# Side-chain swaps in a minibinder against toxin YoeB

The surface this binder covered on the bacterial toxin YoeB was a patch of hydrophobic β-strand residues, bordered by helices and loops carrying charged, polar and aromatic side chains.

Target sequence: MMEIKELRDDLKLYLKKHNLLKKYNKAKGLFENNPLHPSLNTEILEPKHRLIYSFRIDIQYRAIFLYIDDNEIEIIAITNHYK

Starting 72-residue minibinder: MKFLDDLTPKQEGRVMAYIKKISEALAGLRFAKSKKKAKKALKYYKEEFSSEEPAVKEFLDAIIEDLEKKLQ

Backbone model:
Amino acid sequence: MMEIKELRDDLKLYLKKHNLLKKYNKAKGLFENNPLHPSLNTEILEPKHRLIYSFRIDIQYRAIFLYIDDNEIEIIAITNHYK
Amino acid sequence: MKFLDDLTPKQEGRVMAYIKKISEALAGLRFAKSKKKAKKALKYYKEEFSSEEPAVKEFLDAIIEDLEKKLQ
């Protein structure tokens, strides 16, 4: 089972500031069940060999993440720059 | 405030370049099976960006410190 690690406090603040808490929690649940769920639009960022990924929180925001272990991911940023 | 959206495009570019290097180094952890190498790589990059302007350094420090805790 995939696990998204607990968000940094600053990322929690970002979600709160932009009214994304409920949407993030929904996306997290979908991702942990199936990272390839169609609504997530999970993508690898260029260049692909750097292994940075994103999934959609909503139409304007994506979570940027990396793997810290085979089934554990860390969200490192949340942004509207990669719609 | 440590949000990617608050950075200038130049600052964001520098941040993303470091994040990509860090992710590639951590992928080596999974293949090399060594938390020691991962912690050493994080320390190396923390030193490498220590001379970056405050906004870039502050953003990257938050990520590195969090990753260090999670690699315990």

At the start, binder helix 1 lay across target I52, L66 and I76, while helix 3 met target R8, E74 and I76. The binder's N-terminal loop reached over to target Y14 and T79.

All structures and binding effects here came from computed models, not from measurements. Each variant was made from the best design so far, called the template, and compared with it.

## 1. I63F

Compared with the template, the binder carrying I63F showed a large loss of predicted affinity. I63, in binder helix 3, had rested against target I76, and with phenylalanine there the binder could not be placed reliably. The ring was probably too bulky for this spot.

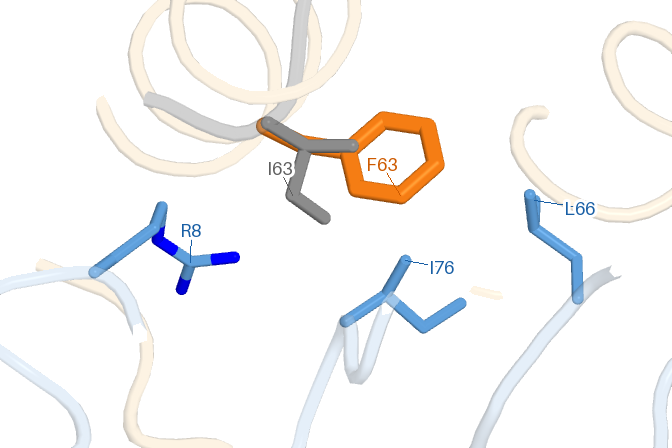
I63F overlaid on the template's pose, with the old side chain in gray, the new one in orange and target R8, L66 and I76 in blue. Here and below, any dashes link polar atoms that lie close in one sampled model; only those that persist from model to model count as bonds in the text.

## 2. S23L

In the S23L variant, modelled binding was far weaker than in the template. This helix 1 serine had hydrogen-bonded to the backbone of target R50 and L51 while fitting against I52 and L66. The variant gave no dependable binding geometry. Leucine has no hydroxyl and needs more room, and either difference could have been responsible.

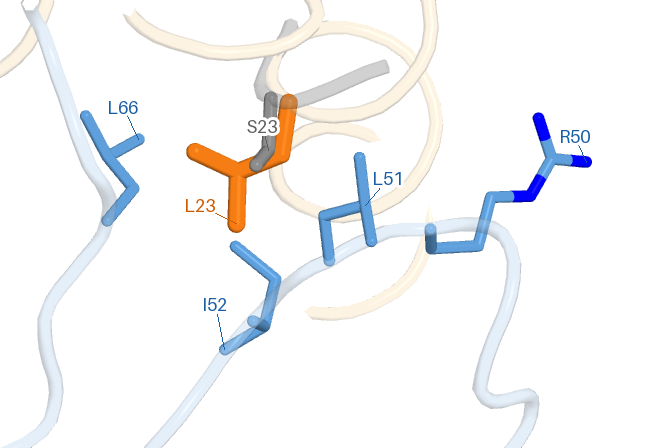
S23L overlaid on the template's pose, with target R50, L51, I52 and L66.

## 3. F3L

The F3L variant was predicted to bind about as well as the template and was not kept. In the binder's N-terminal loop, F3 had leaned on target D10 and Y14, whereas leucine found no lasting partner. Contacts elsewhere were both lost and gained, so the ring either contributed little or its loss was offset.

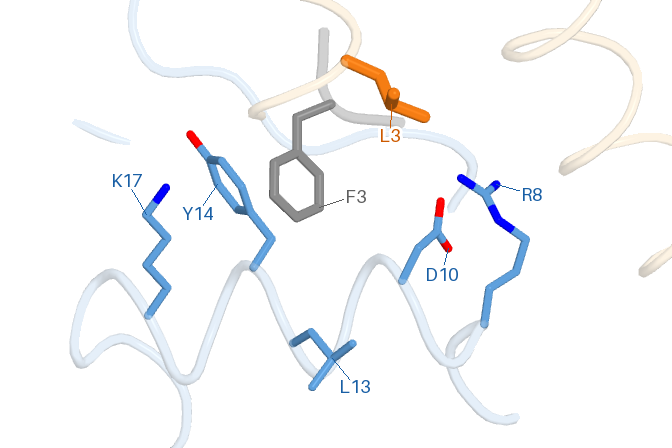
F3L with target R8, D10, L13, Y14 and K17.

## 4. E24G

Judged against the template, E24G conferred essentially no change in computed binding and was set aside. Glycine removed a salt bridge between helix 1 and target R50, while binder R30 gained contacts with target I68 and the backbone of Y67. Salt bridges often add little because water competes for both charges, which may have applied here.

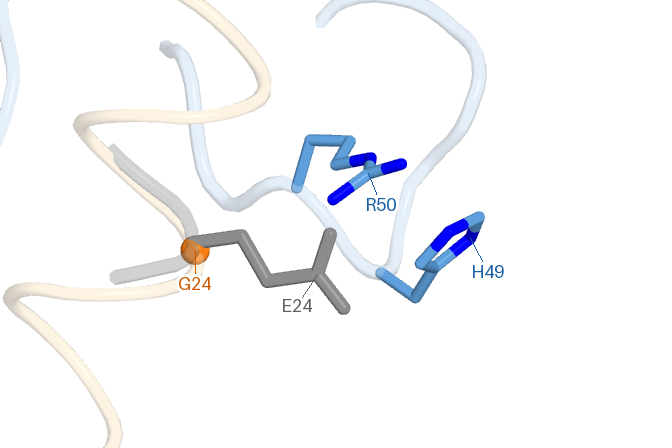
E24G with target H49 and R50.

## 5. Y44K

Predicted affinity for the Y44K variant went up sharply, and it became the template. Neither residue at this helix 2 position made steady contact with the target. Elsewhere, binder M16 gained contact with target Y82, I19 with target L66, and K20 with target H49, while E12 let go of target H81 and K20 of target P47. The effect was presumably indirect, perhaps a change in how helix 1 sat.

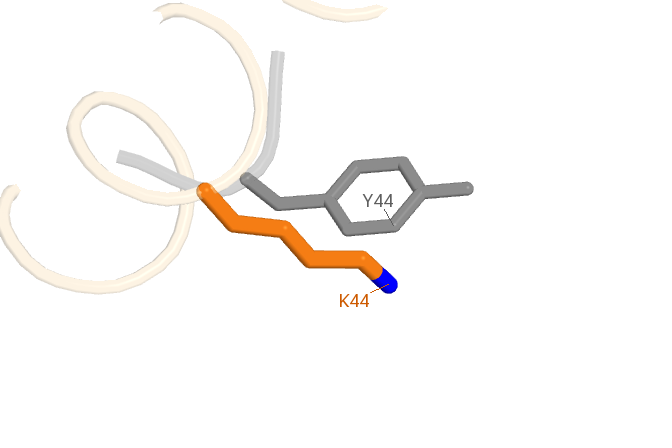
Y44K, with no target residue near enough to draw.

## 6. D5E

Relative to the new template, the binder carrying D5E showed about the same predicted affinity and was not adopted. In the N-terminal loop, D5 had hydrogen-bonded to target Y14, T79 and the backbone of N80. The longer glutamate kept the bonds to Y14 and T79 but not N80, suggesting that either acid could serve this polar patch.

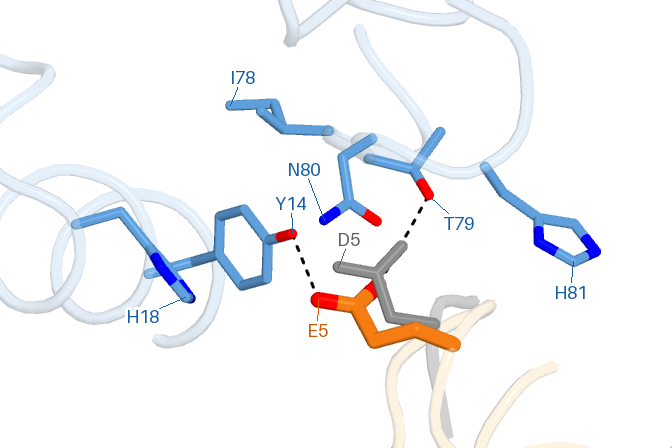
D5E with target Y14, H18, I78, T79, N80 and H81.

## 7. R30Y

With R30Y, the modelled hold on the target was far weaker than the template's. R30, in helix 1, had stretched along target Y67, I68 and D69, and the tyrosine variant yielded no trustworthy placement. A flexible, positive side chain probably suited this acidic edge better than a rigid, neutral ring.

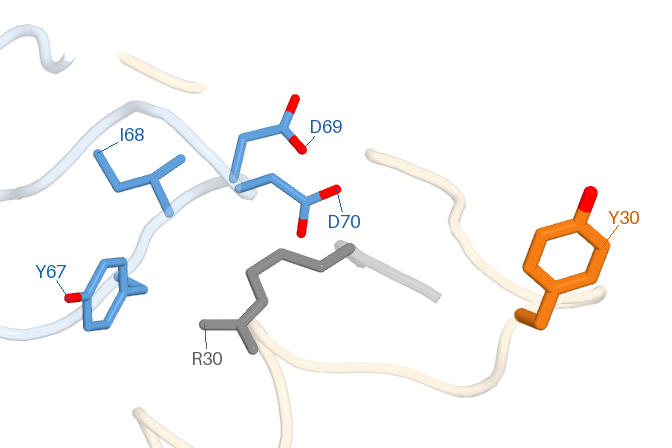
R30Y overlaid on the template's pose, with target Y67, I68, D69 and D70.

## 8. K70R

The K70R variant was expected to bind more weakly than the template. Arginine reproduced the helix 3 lysine's interactions: packing against target K5 and E74, a hydrogen bond to the E6 backbone and a salt bridge with E74. The local contacts therefore did not explain the drop, although binder M16, I19 and K20 lost the packing that had appeared with Y44K.

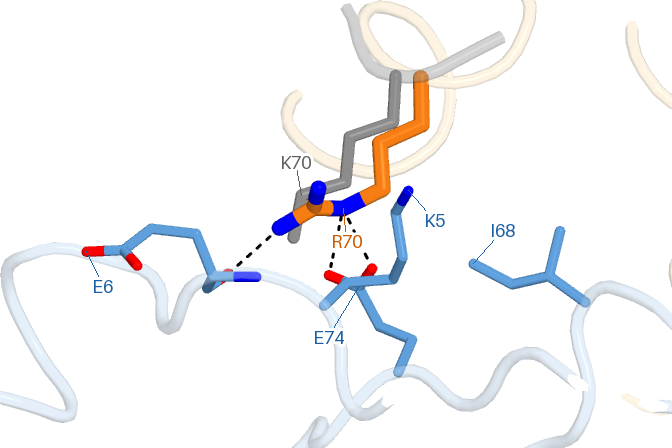
K70R with target K5, E6, I68 and E74.

## 9. K70G

Set against the template, K70G greatly diminished predicted binding. Glycine only grazed target I68 and E74, giving up the lysine's salt bridge, hydrogen bond and packing. Those losses were the likely cause, and glycine may also have loosened the end of helix 3.

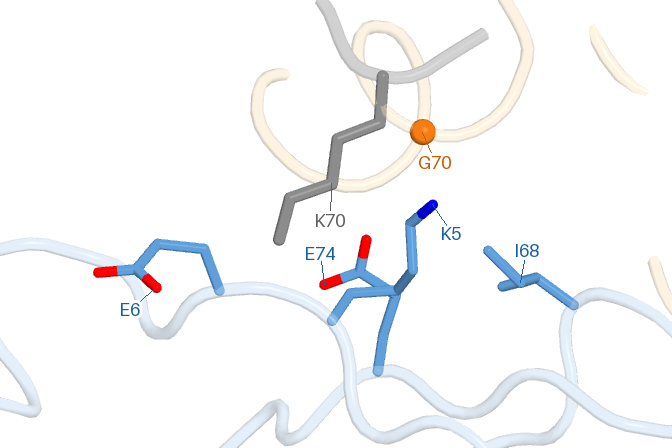
K70G with target K5, E6, I68 and E74.

## 10. K20F

Computed affinity for the K20F variant rose, and the swap joined Y44K in the template. Like the lysine, phenylalanine at this helix 1 position lay against target H49 and R50, while binder M16 shifted from target Y82 to I52. An aromatic face can pack well against histidine and arginine, and removing a positive charge beside target R50 may also have helped.

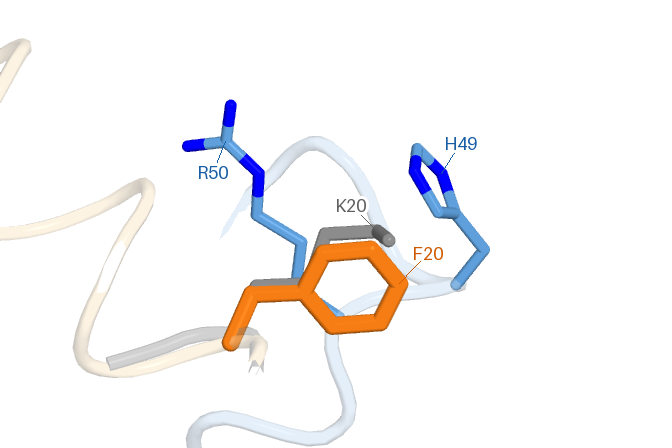
K20F with target H49 and R50.

## 11. L67V

In comparison to the template, the binder carrying L67V lost predicted affinity. L67, in helix 3, had pressed against target E74, which the shorter valine hardly reached. Poorer packing, perhaps combined with valine's lower preference for helices, would account for the result.

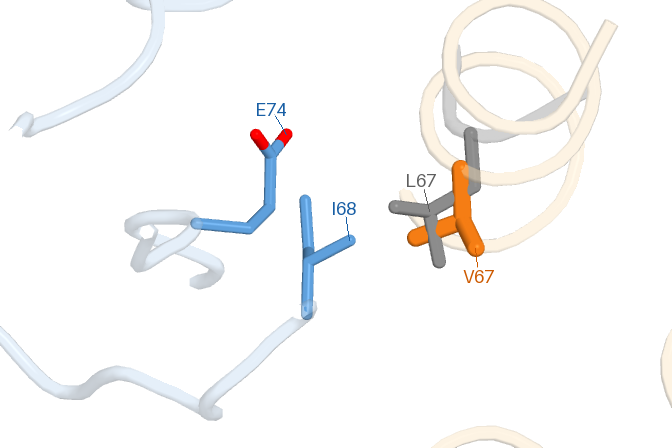
L67V with target I68 and E74.

## 12. I19F

In the I19F variant, the computed interaction was weaker than in the template. From helix 1, I19 had nestled among target I52, L66 and I76. Phenylalanine kept I52 and I76 but lost L66, and binder A62 parted from target R8. This hydrophobic patch apparently favored isoleucine's shape over extra bulk.

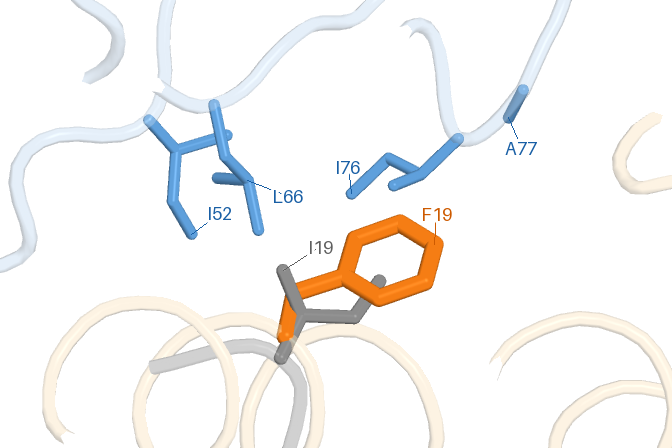
I19F with target I52, L66, I76 and A77.

## 13. L29Y

The L29Y variant was predicted to bind less well than the template. L29, in helix 1, had only brushed target I68, whereas tyrosine packed against it. That closer contact did not explain the decline, though the larger, more polar residue may have fitted the binder's own fold less well.

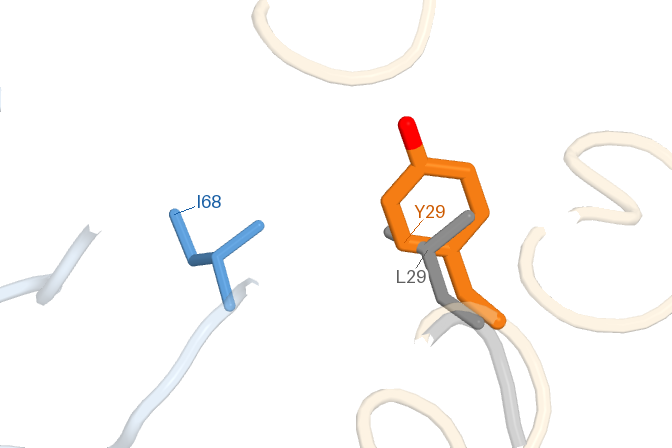
L29Y with target I68.

## 14. L4I

Judged against the template, L4I reduced modelled binding. In the N-terminal loop, L4 had touched target A77, T79 and Y82, and isoleucine exchanged Y82 for H81. Isoleucine branches closer to the backbone, which may have constrained the loop unfavorably.

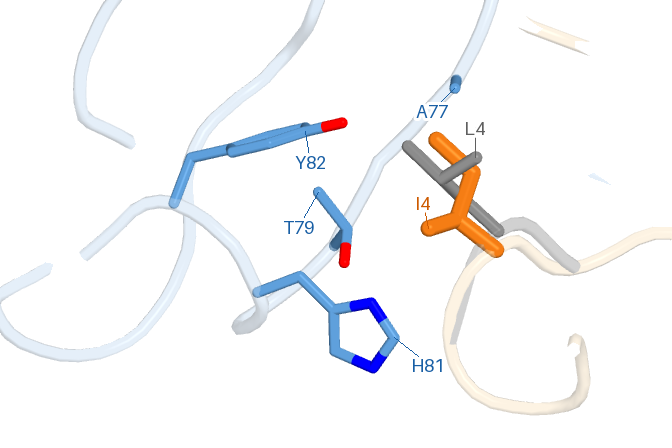
L4I with target A77, T79, H81 and Y82.

## 15. E12Q

Predicted affinity for the E12Q variant went down. E12, in helix 1, had hydrogen-bonded to target H81 and Y82, while glutamine made only glancing contact with H81. Since the two side chains are similar in size, the charged carboxylate was probably the better hydrogen-bond acceptor here.

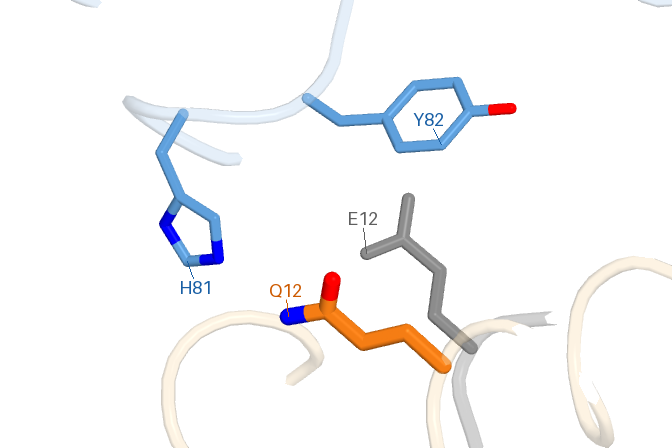
E12Q with target H81 and Y82.

## 16. L67F

Next to the template, the binder carrying L67F showed a steep loss of computed affinity. The ring reached target I68 and I76 as well as E74, but binder S23 lost its hydrogen bond to the backbone of target L51. Extra bulk on helix 3 may have nudged helix 1 out of place. Together with L67V, this suggested a space sized for leucine.

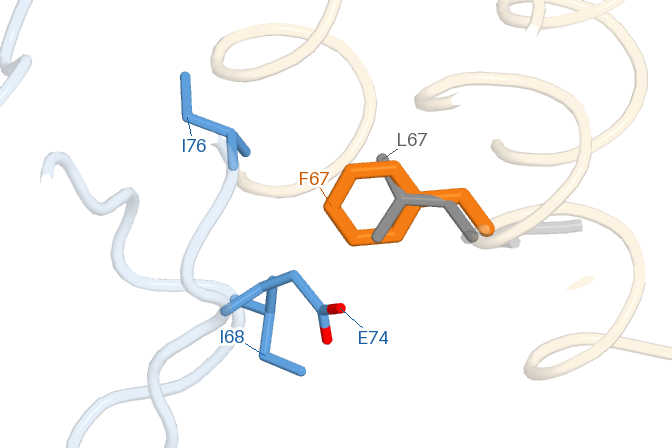
L67F with target I68, E74 and I76.

## 17. Y45L

In the Y45L variant, predicted binding was stronger than in the template, so the swap was carried forward. Neither tyrosine nor leucine at this helix 2 position steadily touched the target, and the contacts offered no explanation. Better packing within the binder was one possibility.

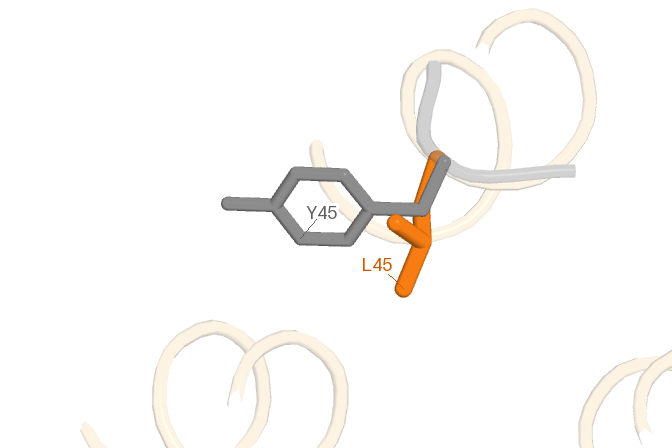
Y45L, with no target residue near enough to draw.

## 18. L4Y

The L4Y variant was expected to bind on par with the template and was not retained. Tyrosine stayed against target A77 and T79 but lost Y82, as did binder E12. Because L4I had also lost target Y82 and fared worse, that contact alone seemed not to decide the outcome at this loop position.

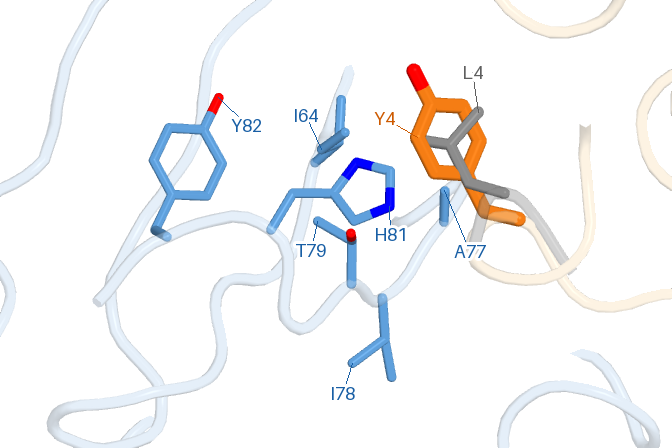
L4Y with target I64, A77, I78, T79, H81 and Y82.

## The final design

The best design was Y44K+K20F+Y45L, with a confidently modelled interface and far better predicted binding than the start.

Final sequence: MKFLDDLTPKQEGRVMAYIFKISEALAGLRFAKSKKKAKKALKKLKEEFSSEEPAVKEFLDAIIEDLEKKLQ

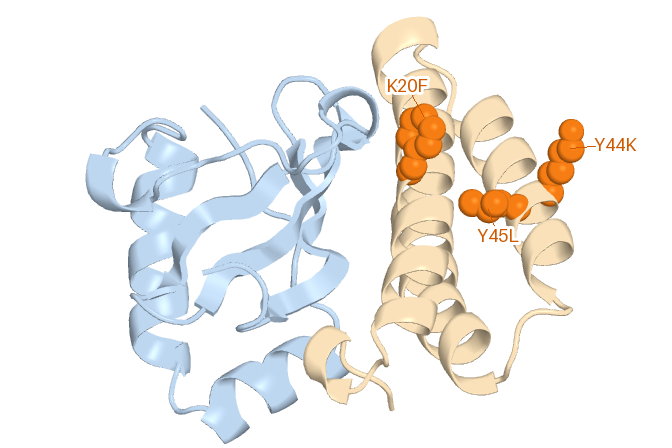
The final complex, with the target in pale blue, the binder in pale orange and the side chains that differ from the start as orange spheres.

## What YoeB wanted from a binder

At the center, the predictions favored medium-sized aliphatic side chains: binder I19 against target I52, L66 and I76, I63 against target I76, and L67 beside target E74. Phenylalanine was unfavorable at all three, as was valine at 67. Binder position 23 did far better with a small serine bonding to the target backbone than with leucine.

Around the rim, the models favored lysine at binder position 70 for target E74 and the E6 backbone, arginine at 30 near target D69 and D70, and glutamate at 12 for target H81 and Y82. Phenylalanine was preferred to lysine at binder position 20, facing target H49 and R50. Binder positions 3, 5 and 24 tolerated the swaps tried, and position 4 accepted leucine or tyrosine but did worse with isoleucine.

Away from the interface, lysine at binder position 44 and leucine at 45 improved predicted binding for reasons that remained uncertain. Overall, the predictions argued against crowding the hydrophobic center, replacing the charged anchors at binder positions 12, 30 and 70, or assuming that added contact, as with L29Y and L67F, meant a better design.